# Designing a nanobody against a Nomurabacteria phosphoribosyltransferase domain protein

The most distinctive residue at this site is a helical lysine, which offers a binder both a charged tip and a long hydrocarbon stem. Around it lie several leucines, a glutamate and a short strand. The target is a phosphoribosyltransferase domain-containing protein from Candidatus Nomurabacteria, and the binder is a 119-residue nanobody (VHH).

Target sequence: MNDLNSIGQKVNQFVIEHQAELADFDLVIGVSRGGLIPAALIAAKLDKPLIAAYIDRQNKVYLDKPEWIKDKKVLLVDDICRTGLTLSLIKKLAEEASPSLLKTFTLFCLSKSSFKTDYTTIIETDIKLPWD

Starting nanobody: EVQLLESGGGLVQPGGSLRLSCAASGRDVSRDDMAWFRQAPGKERELVSEITRGGSLKYADSVKGRFTISRDNSKNTLYLQMNSLKPEDTAVYYCNAGVIEGLILTVYWGQGTLVTVSS

Computed backbone of the complex, before any changes:
């Protein structure tokens, strides 16, 4: 079941389980649009700033405040990792901004994805989220 | 502006081989991330192989040991050597480049080249 309440509970459990290491992050980056929802929940629970990452219609990938990344420990958040293309592109760009550490989170990741998310729940078949 | 032009697709028997080429123009792509993706009918486009600007190689599990990505910087060209082809490899194959300038990543795609593996 993937309603908003269950997703909020999943994010809360993630933060509790990883509290010590998550407290060490400086910045949360949410992948627009669906990734911003879990990113905002995580950023609020950690009391940390949030910025967005985008892919526009002209295949350009950008960050809204890339200057905030340098020498910071950043958590890159998306909702579902399906093929991994979007997350891999945004990770590459965020790494160019020279963070001291970059880790990735998704609510779910398809087992067939070529991208390995650092924190995720592996699923075998695709699912629909309430904001889809 | 980068343009990517794939060639080398065609019809081949199971067990056969093909070599795909992707000629890049408008930019020297020797220091960019380059990749091959494929899309079979009714499926999402999937990564087949990547060569990073640092020279690291990645392969999808389904093609490991059969496909080899390479590039020739003197010809500004990316290659995919495909051996031991299977019907499951039937797809349109796309060249992809990721170009980072000024903390903006621009993604370029070629038009694709069709590979059909059929008995």
């Amino acid at each position: 079941m993937n309603d908003l309440n269950s997703i909020g509970q999943k994010v809360n459990q993630f933060v509790i389980e990883h509290q010590a290491e998550l407290a060490d992050f400086d910045l949360v980056i949410g992948v627009s649009r669906g990734g911003l929802i879990p990113a905002a929940l995580i950023a609020a629970k950690l009391d940390k700033p949030l910025i967005a990452a985008y892919i526009d219609r002209q295949n350009k990938v950008y960050l809204d405040k890339p200057e905030w990344i340098k020498d910071k420990k950043v958590l890159l958040v998306d909702d579902i990792c399906r093929t991994g293309l979007t997350l891999s592109l945004i990770k590459k760009l965020a790494e160019e901004a020279s963070p001291s550490l970059l880790k990735t989170f998704t609510l779910f990741c398809l087992s067939k994805s070529s991208f390995k998310t650092d924190y995720t729940t592996i699923i075998e078949t695709d699912i629909k989220l309430p904001w889809d | 502006e980068v343009q990517l032009l794939e060639s080398g697709g065609g019809l081949v028997q199971p067990g056969g081989s093909l070599r795909l080429s992707c000629a890049a123009s408008g930019r020297d792509v020797s220091r960019d991330d380059m990749a091959w993706f494929r899309q079979a009918p009714g499926k999402e486009r999937e990564l087949v192989s990547e060569i990073t600007r640092g020279g690291s190689l990645k392969y999808a599990d389904s093609v490991k040991g059969r496909f080899t990505i390479s590039r020739d910087n003197s010809k500004n060209t990316l290659y995919l050597q495909m051996n031991s082809l299977k019907p499951e490899d039937t797809a349109v194959y796309y060249c992809n480049a990721g170009v980072i300038e000024g903390l903006i990543l621009t993604v370029y795609w070629g038009q694709g080249t069709l590979v059909t593996v059929s008995s």

Every structure and binding effect here is computed rather than measured. Residues are numbered sequentially along each chain, not by an antibody scheme. Each trial makes one change to the current lead, which is initially the starting nanobody.

## 1. D to H at position 33

The binder's D33, in CDR1, rests against target K92 and forms a salt bridge with it. Histidine here is predicted to destabilize the complex severely.

The variant has no reliable bound arrangement, so its contacts cannot be read. Histidine is bulkier and lacks the negative charge, which probably makes it a poor partner for the lysine. D33 stays.

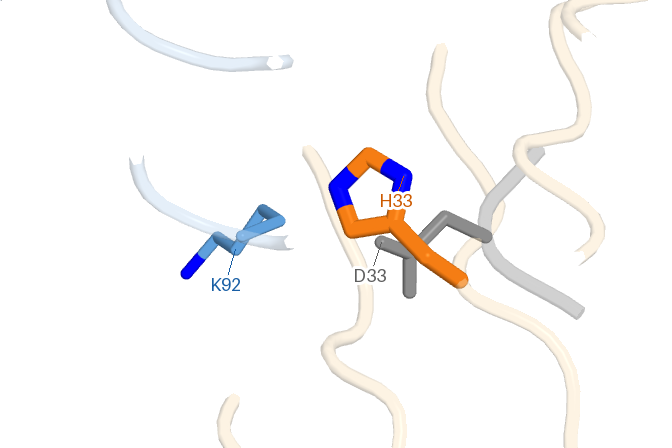
D to H at position 33 beside target K92, with the old side chain in gray, the new one in orange and the target in blue. Dashes in these pictures mark polar contacts in a single prediction; the description keeps to bonds found in a majority of the models.

## 2. R to Y at position 53

In CDR2, R53 makes a salt bridge with target E96. The tyrosine variant is predicted to bind more weakly than the current lead.

Y53 finds no lasting partner, and elsewhere binder E44 ends up near the similarly charged target D126. Losing the ion pair is the likely cost, perhaps with some added repulsion between those acids. The arginine is kept.

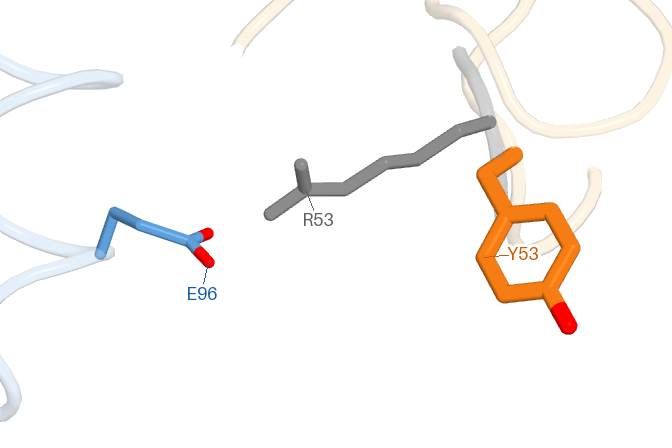
R to Y at position 53, shown with target E96.

## 3. L to Y at position 103

L103, in CDR3, lies against target P66, E96 and A97. With tyrosine in its place, predicted binding is essentially unchanged.

The ring still touches P66 and A97 but no longer E96. This suggests that an aromatic group can cover the small nonpolar patch and that this position's contact with E96 is dispensable. With nothing gained, the current lead keeps leucine.

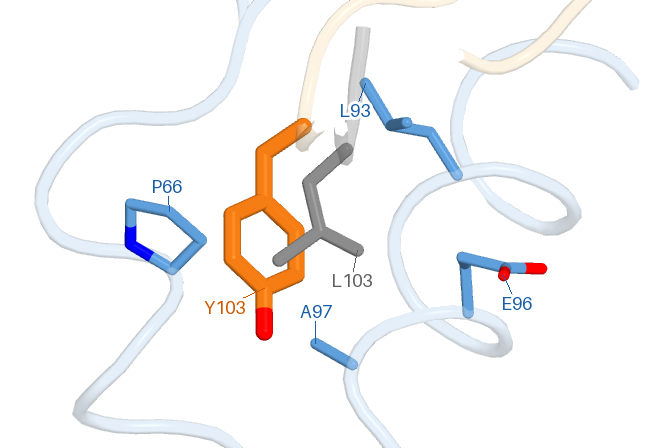
L to Y at position 103 among target P66, L93, E96 and A97.

## 4. L to M at position 105

The backbone of CDR3 residue L105 hydrogen bonds to the backbone of target V61, while its side chain nestles among target V61, L89 and L93. The methionine variant is predicted to bind about as tightly as the current lead.

M105 preserves these interactions and also reaches target K92. A flexible, nonpolar chain of similar volume seems to fill the space equally well, though the extra reach brings no evident benefit. The change is not carried forward.

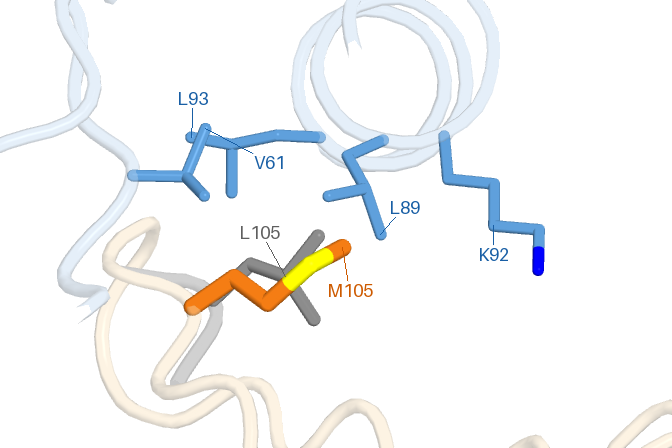
L to M at position 105, with target V61, L89, K92 and L93.

## 5. L to Y at position 105

The same leucine, seated against target V61, L89 and L93, now becomes tyrosine. This is predicted to diminish binding sharply.

No trustworthy placement of the binder emerges. Since methionine is tolerated, a reasonable inference is that the rigid ring and its hydroxyl do not fit this hydrophobic space, and may disturb the backbone pairing with V61. Leucine remains.

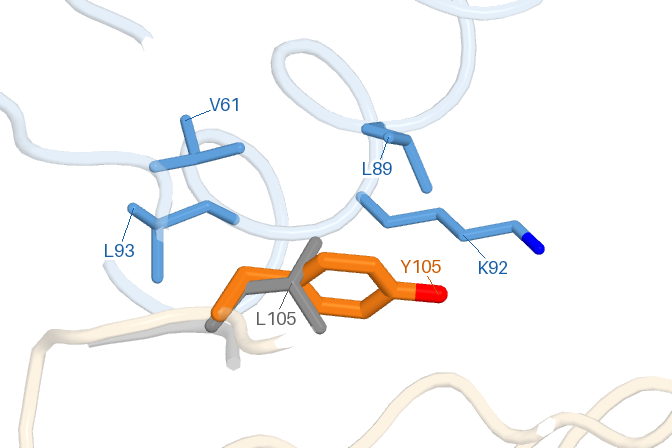
Target V61, L89, K92 and L93 around the change from L to Y at position 105.

## 6. L to V at position 105

Valine puts a shorter side chain where L105 meets target V61, L89 and L93. The variant is predicted to bind far more weakly and is set aside.

Again the modelled complex is too uncertain to assign contacts. Valine branches right next to the backbone and probably cannot reach as deep as leucine or methionine. Hydrophobicity alone therefore appears insufficient here, with length and shape mattering too.

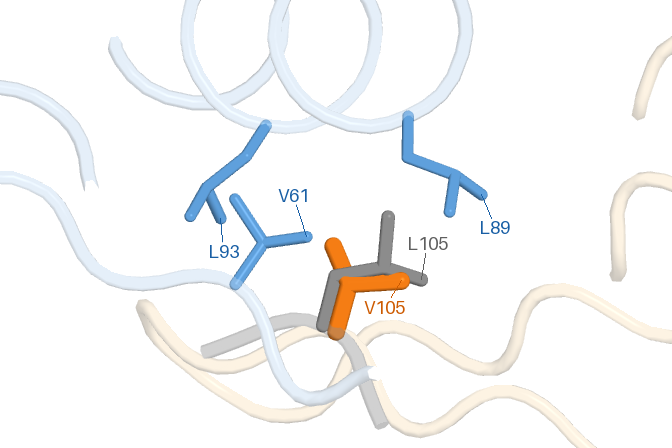
L to V at position 105, with target V61, L89 and L93.

## 7. E to Q at position 50

Like D33, the binder's E50 in CDR2 forms a salt bridge with target K92. Glutamine, similar in shape but uncharged, is predicted to destabilize the complex.

Q50 makes no persistent contact with the target, although binder I100 now touches K92. Because the size hardly changes, this trial points fairly cleanly to the negative charge as the useful feature. The current lead retains E50.

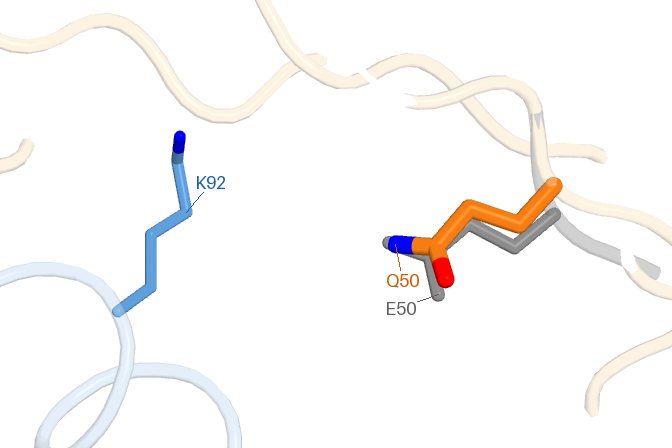
E to Q at position 50, shown with target K92.

## 8. L to R at position 103

This trial puts a long, positively charged side chain where CDR3's L103 touches target P66, E96 and A97. The change is predicted to diminish binding and is dropped.

R103 stays against P66 and gains a backbone hydrogen bond with target L63, but it loses A97 and E96, forming no salt bridge with the latter. Tyrosine also gives up E96 at no apparent cost, so poorer nonpolar coverage of A97 is the more plausible explanation.

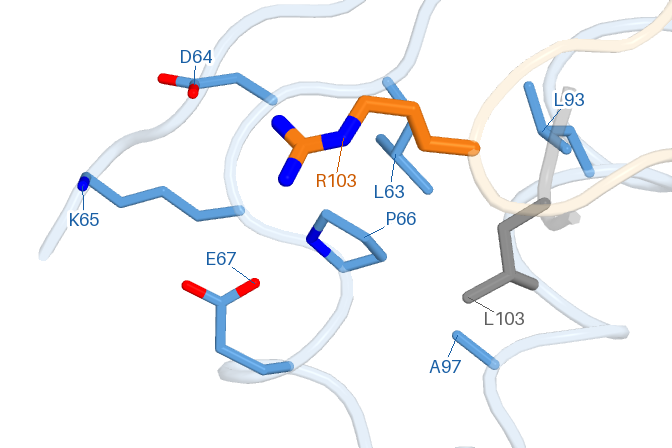
R replacing L at position 103, with target residues including L63, P66, E67 and A97.

## 9. V to G at position 107

V107, in CDR3, makes a main-chain hydrogen bond with target N59 and leans on target L89. Removing its side chain is predicted to destabilize the complex greatly.

G107 keeps the hydrogen bond but loses the contact with L89. Backbone pairing seems to need hydrophobic support here, and glycine's flexibility may also make this stretch harder to hold in its bound shape. Valine stays.

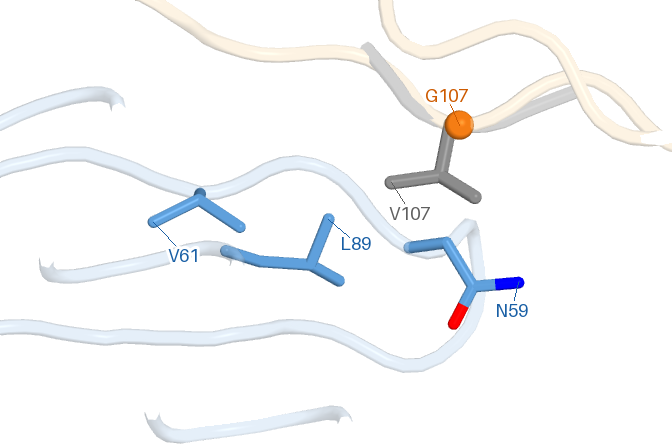
V to G at position 107, with target N59, V61 and L89.

## 10. I to F at position 100

In the current lead, CDR3 residue I100 touches only E96 of the target. Phenylalanine here is predicted to boost binding.

F100 spreads across target K92, L93 and E96, while binder L105 gives up its contact with L93. The broad ring probably suits the surface formed by the leucine and the hydrocarbon stems of its charged neighbors. This variant becomes the current lead.

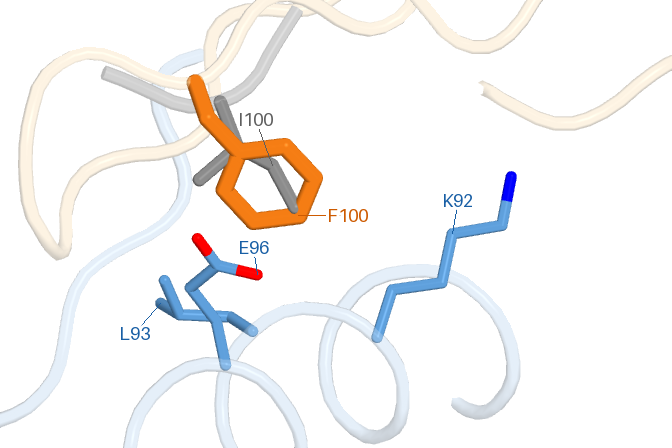
I to F at position 100 beside target K92, L93 and E96.

## 11. G to L at position 98

G98, near the start of CDR3, has no side chain and no consistent contact with the target. Placing leucine here, with F100 already present, is predicted to stabilize the complex.

L98 settles against target L89 and K92. It likely fills space that glycine leaves empty, burying more nonpolar surface, and it may also stiffen the loop. The current lead now carries both L98 and F100.

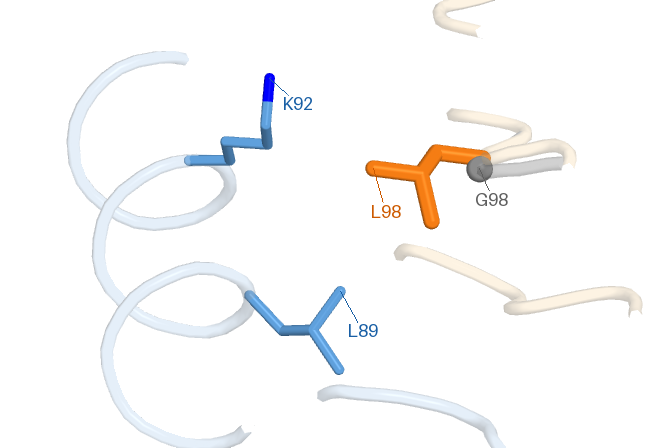
G to L at position 98, shown with target L89 and K92.

## 12. R to N at position 31

The binder's R31 sits in CDR1 without steadily engaging the target. Asparagine is predicted to leave binding much as it is.

N31 does not engage the target either, so the lost charge and length presumably matter little to the interface. The current lead keeps R31.

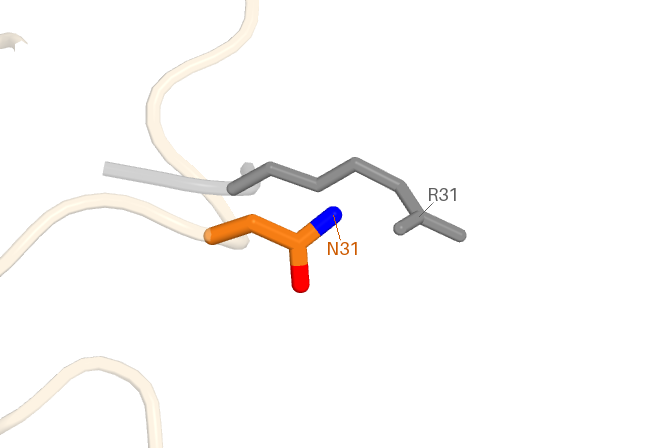
R to N at position 31, with no target residue near enough to draw.

## 13. F to Q at position 100

Polar glutamine replaces the CDR3 ring that covers target K92, L93 and E96. This variant is predicted to bind much more weakly than the current lead.

Q100 touches only E96. Isoleucine has the same limited footprint and also trails phenylalanine, supporting the idea that this position benefits from nonpolar coverage of K92 and L93. Partly burying an amide may add a further penalty. F100 is retained.

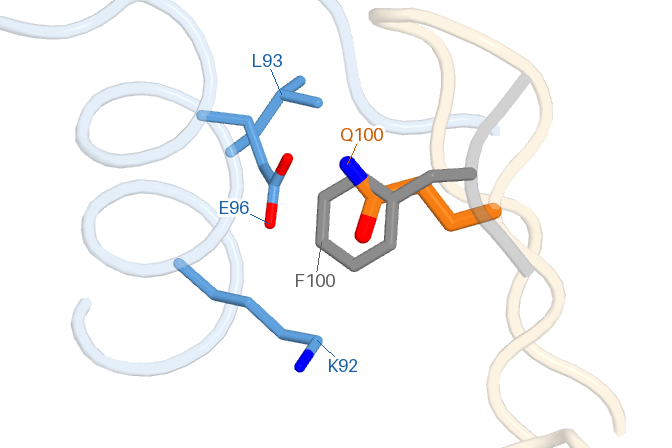
F to Q at position 100, with target K92, L93 and E96.

## 14. R to T at position 31

R31 of CDR1, which has no regular partner on the target, is changed to the small, branched threonine. The predicted stability of the complex stays about level.

T31 likewise makes no lasting contact. Arginine, asparagine and threonine behave alike, suggesting that this position contributes little despite being in a CDR. The change is not adopted.

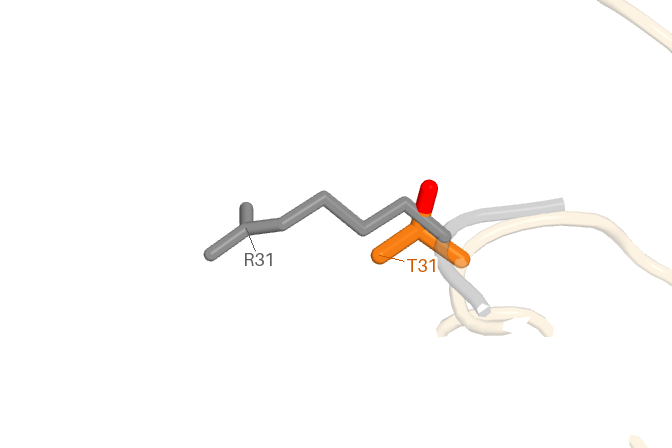
R to T at position 31, where the target is too distant to appear.

## 15. L to I at position 103

Isoleucine has the same volume as the CDR3 leucine that contacts target P66, E96 and A97, but it branches closer to the backbone. The change is predicted to diminish binding.

I103 holds on to P66 alone, probably because its shape reaches less far across the patch. Leucine and tyrosine both touch A97, whereas arginine and isoleucine miss it and fare worse, so spanning P66 and A97 appears to be what counts. L103 stays.

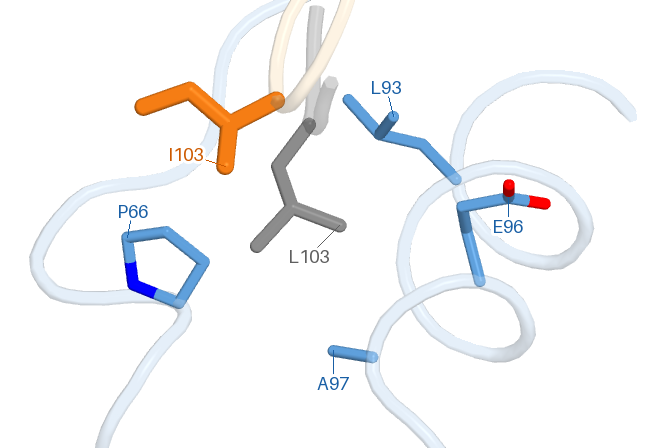
L to I at position 103 among target P66, L93, E96 and A97.

## 16. L to Y at position 98

The current lead's L98, in CDR3, sits against target L89 and K92. With tyrosine there, the nanobody is predicted to bind more weakly.

Y98 touches the same residues, but binder L105 loses its contact with target L89. The larger ring may crowd its neighbor out of place, which would make leucine a good compromise between glycine and tyrosine. Leucine is kept.

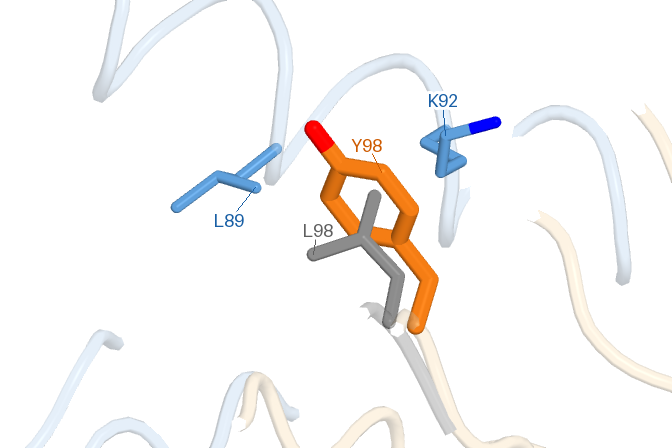
L to Y at position 98 beside target L89 and K92.

## 17. S to G at position 56

S56, in CDR2, makes no sustained contact with the target. The glycine variant is predicted to bind about as well as the current lead.

G56 also stays out of contact, and any added flexibility seems to have little consequence. Serine remains.

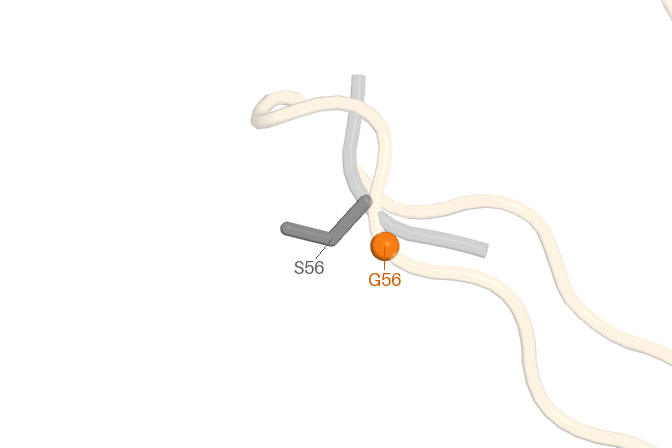
S to G at position 56, with no target residue within drawing range.

## The resulting design and what the target favors

The best design overall carries I to F at position 100 and G to L at position 98. It is predicted to bind far more tightly than the starting nanobody, and its interface is modelled with confidence.

Final nanobody: EVQLLESGGGLVQPGGSLRLSCAASGRDVSRDDMAWFRQAPGKERELVSEITRGGSLKYADSVKGRFTISRDNSKNTLYLQMNSLKPEDTAVYYCNALVFEGLILTVYWGQGTLVTVSS

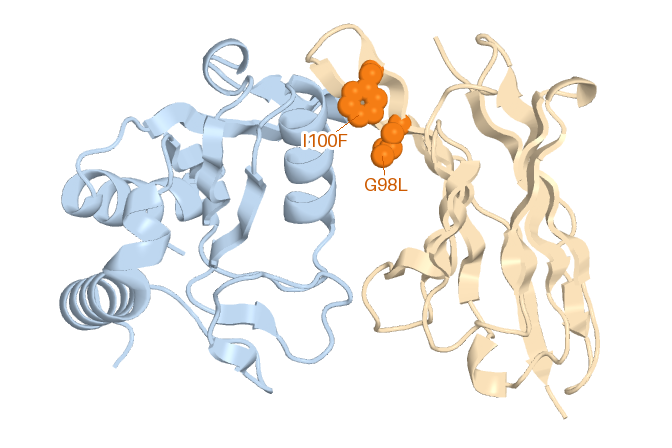
The whole final complex, with the target in pale blue, the binder in pale orange and the side chains that differ from the start as orange spheres.

The predictions favor a binder that uses both the charge and the stem of target K92. Acidic side chains at binder positions 33 and 50 pair with its tip, while arginine at 53 pairs with nearby target E96. A medium aliphatic residue at 98 covers target L89 and K92, and phenylalanine at 100 extends the coverage over L93 and E96.

Further along CDR3, the favored arrangement bonds the backbone at 105 and 107 to target V61 and N59, supported by leucine or methionine at 105 and valine at 107. Position 103 does best with leucine or tyrosine spanning target P66 and A97. Binder F37, E44, I104 and T106 also touch the target, but their importance is untested, while positions 31 and 56 appear indifferent to the changes tried.

The predictions argue against removing the charges at 33, 50 or 53, putting glutamine at 100 or arginine at 103, and having glycine at 98 or 107. They also disfavor poorly matched shapes, whether that is tyrosine's bulk at 98 or 105, or branching next to the backbone at 103 or 105.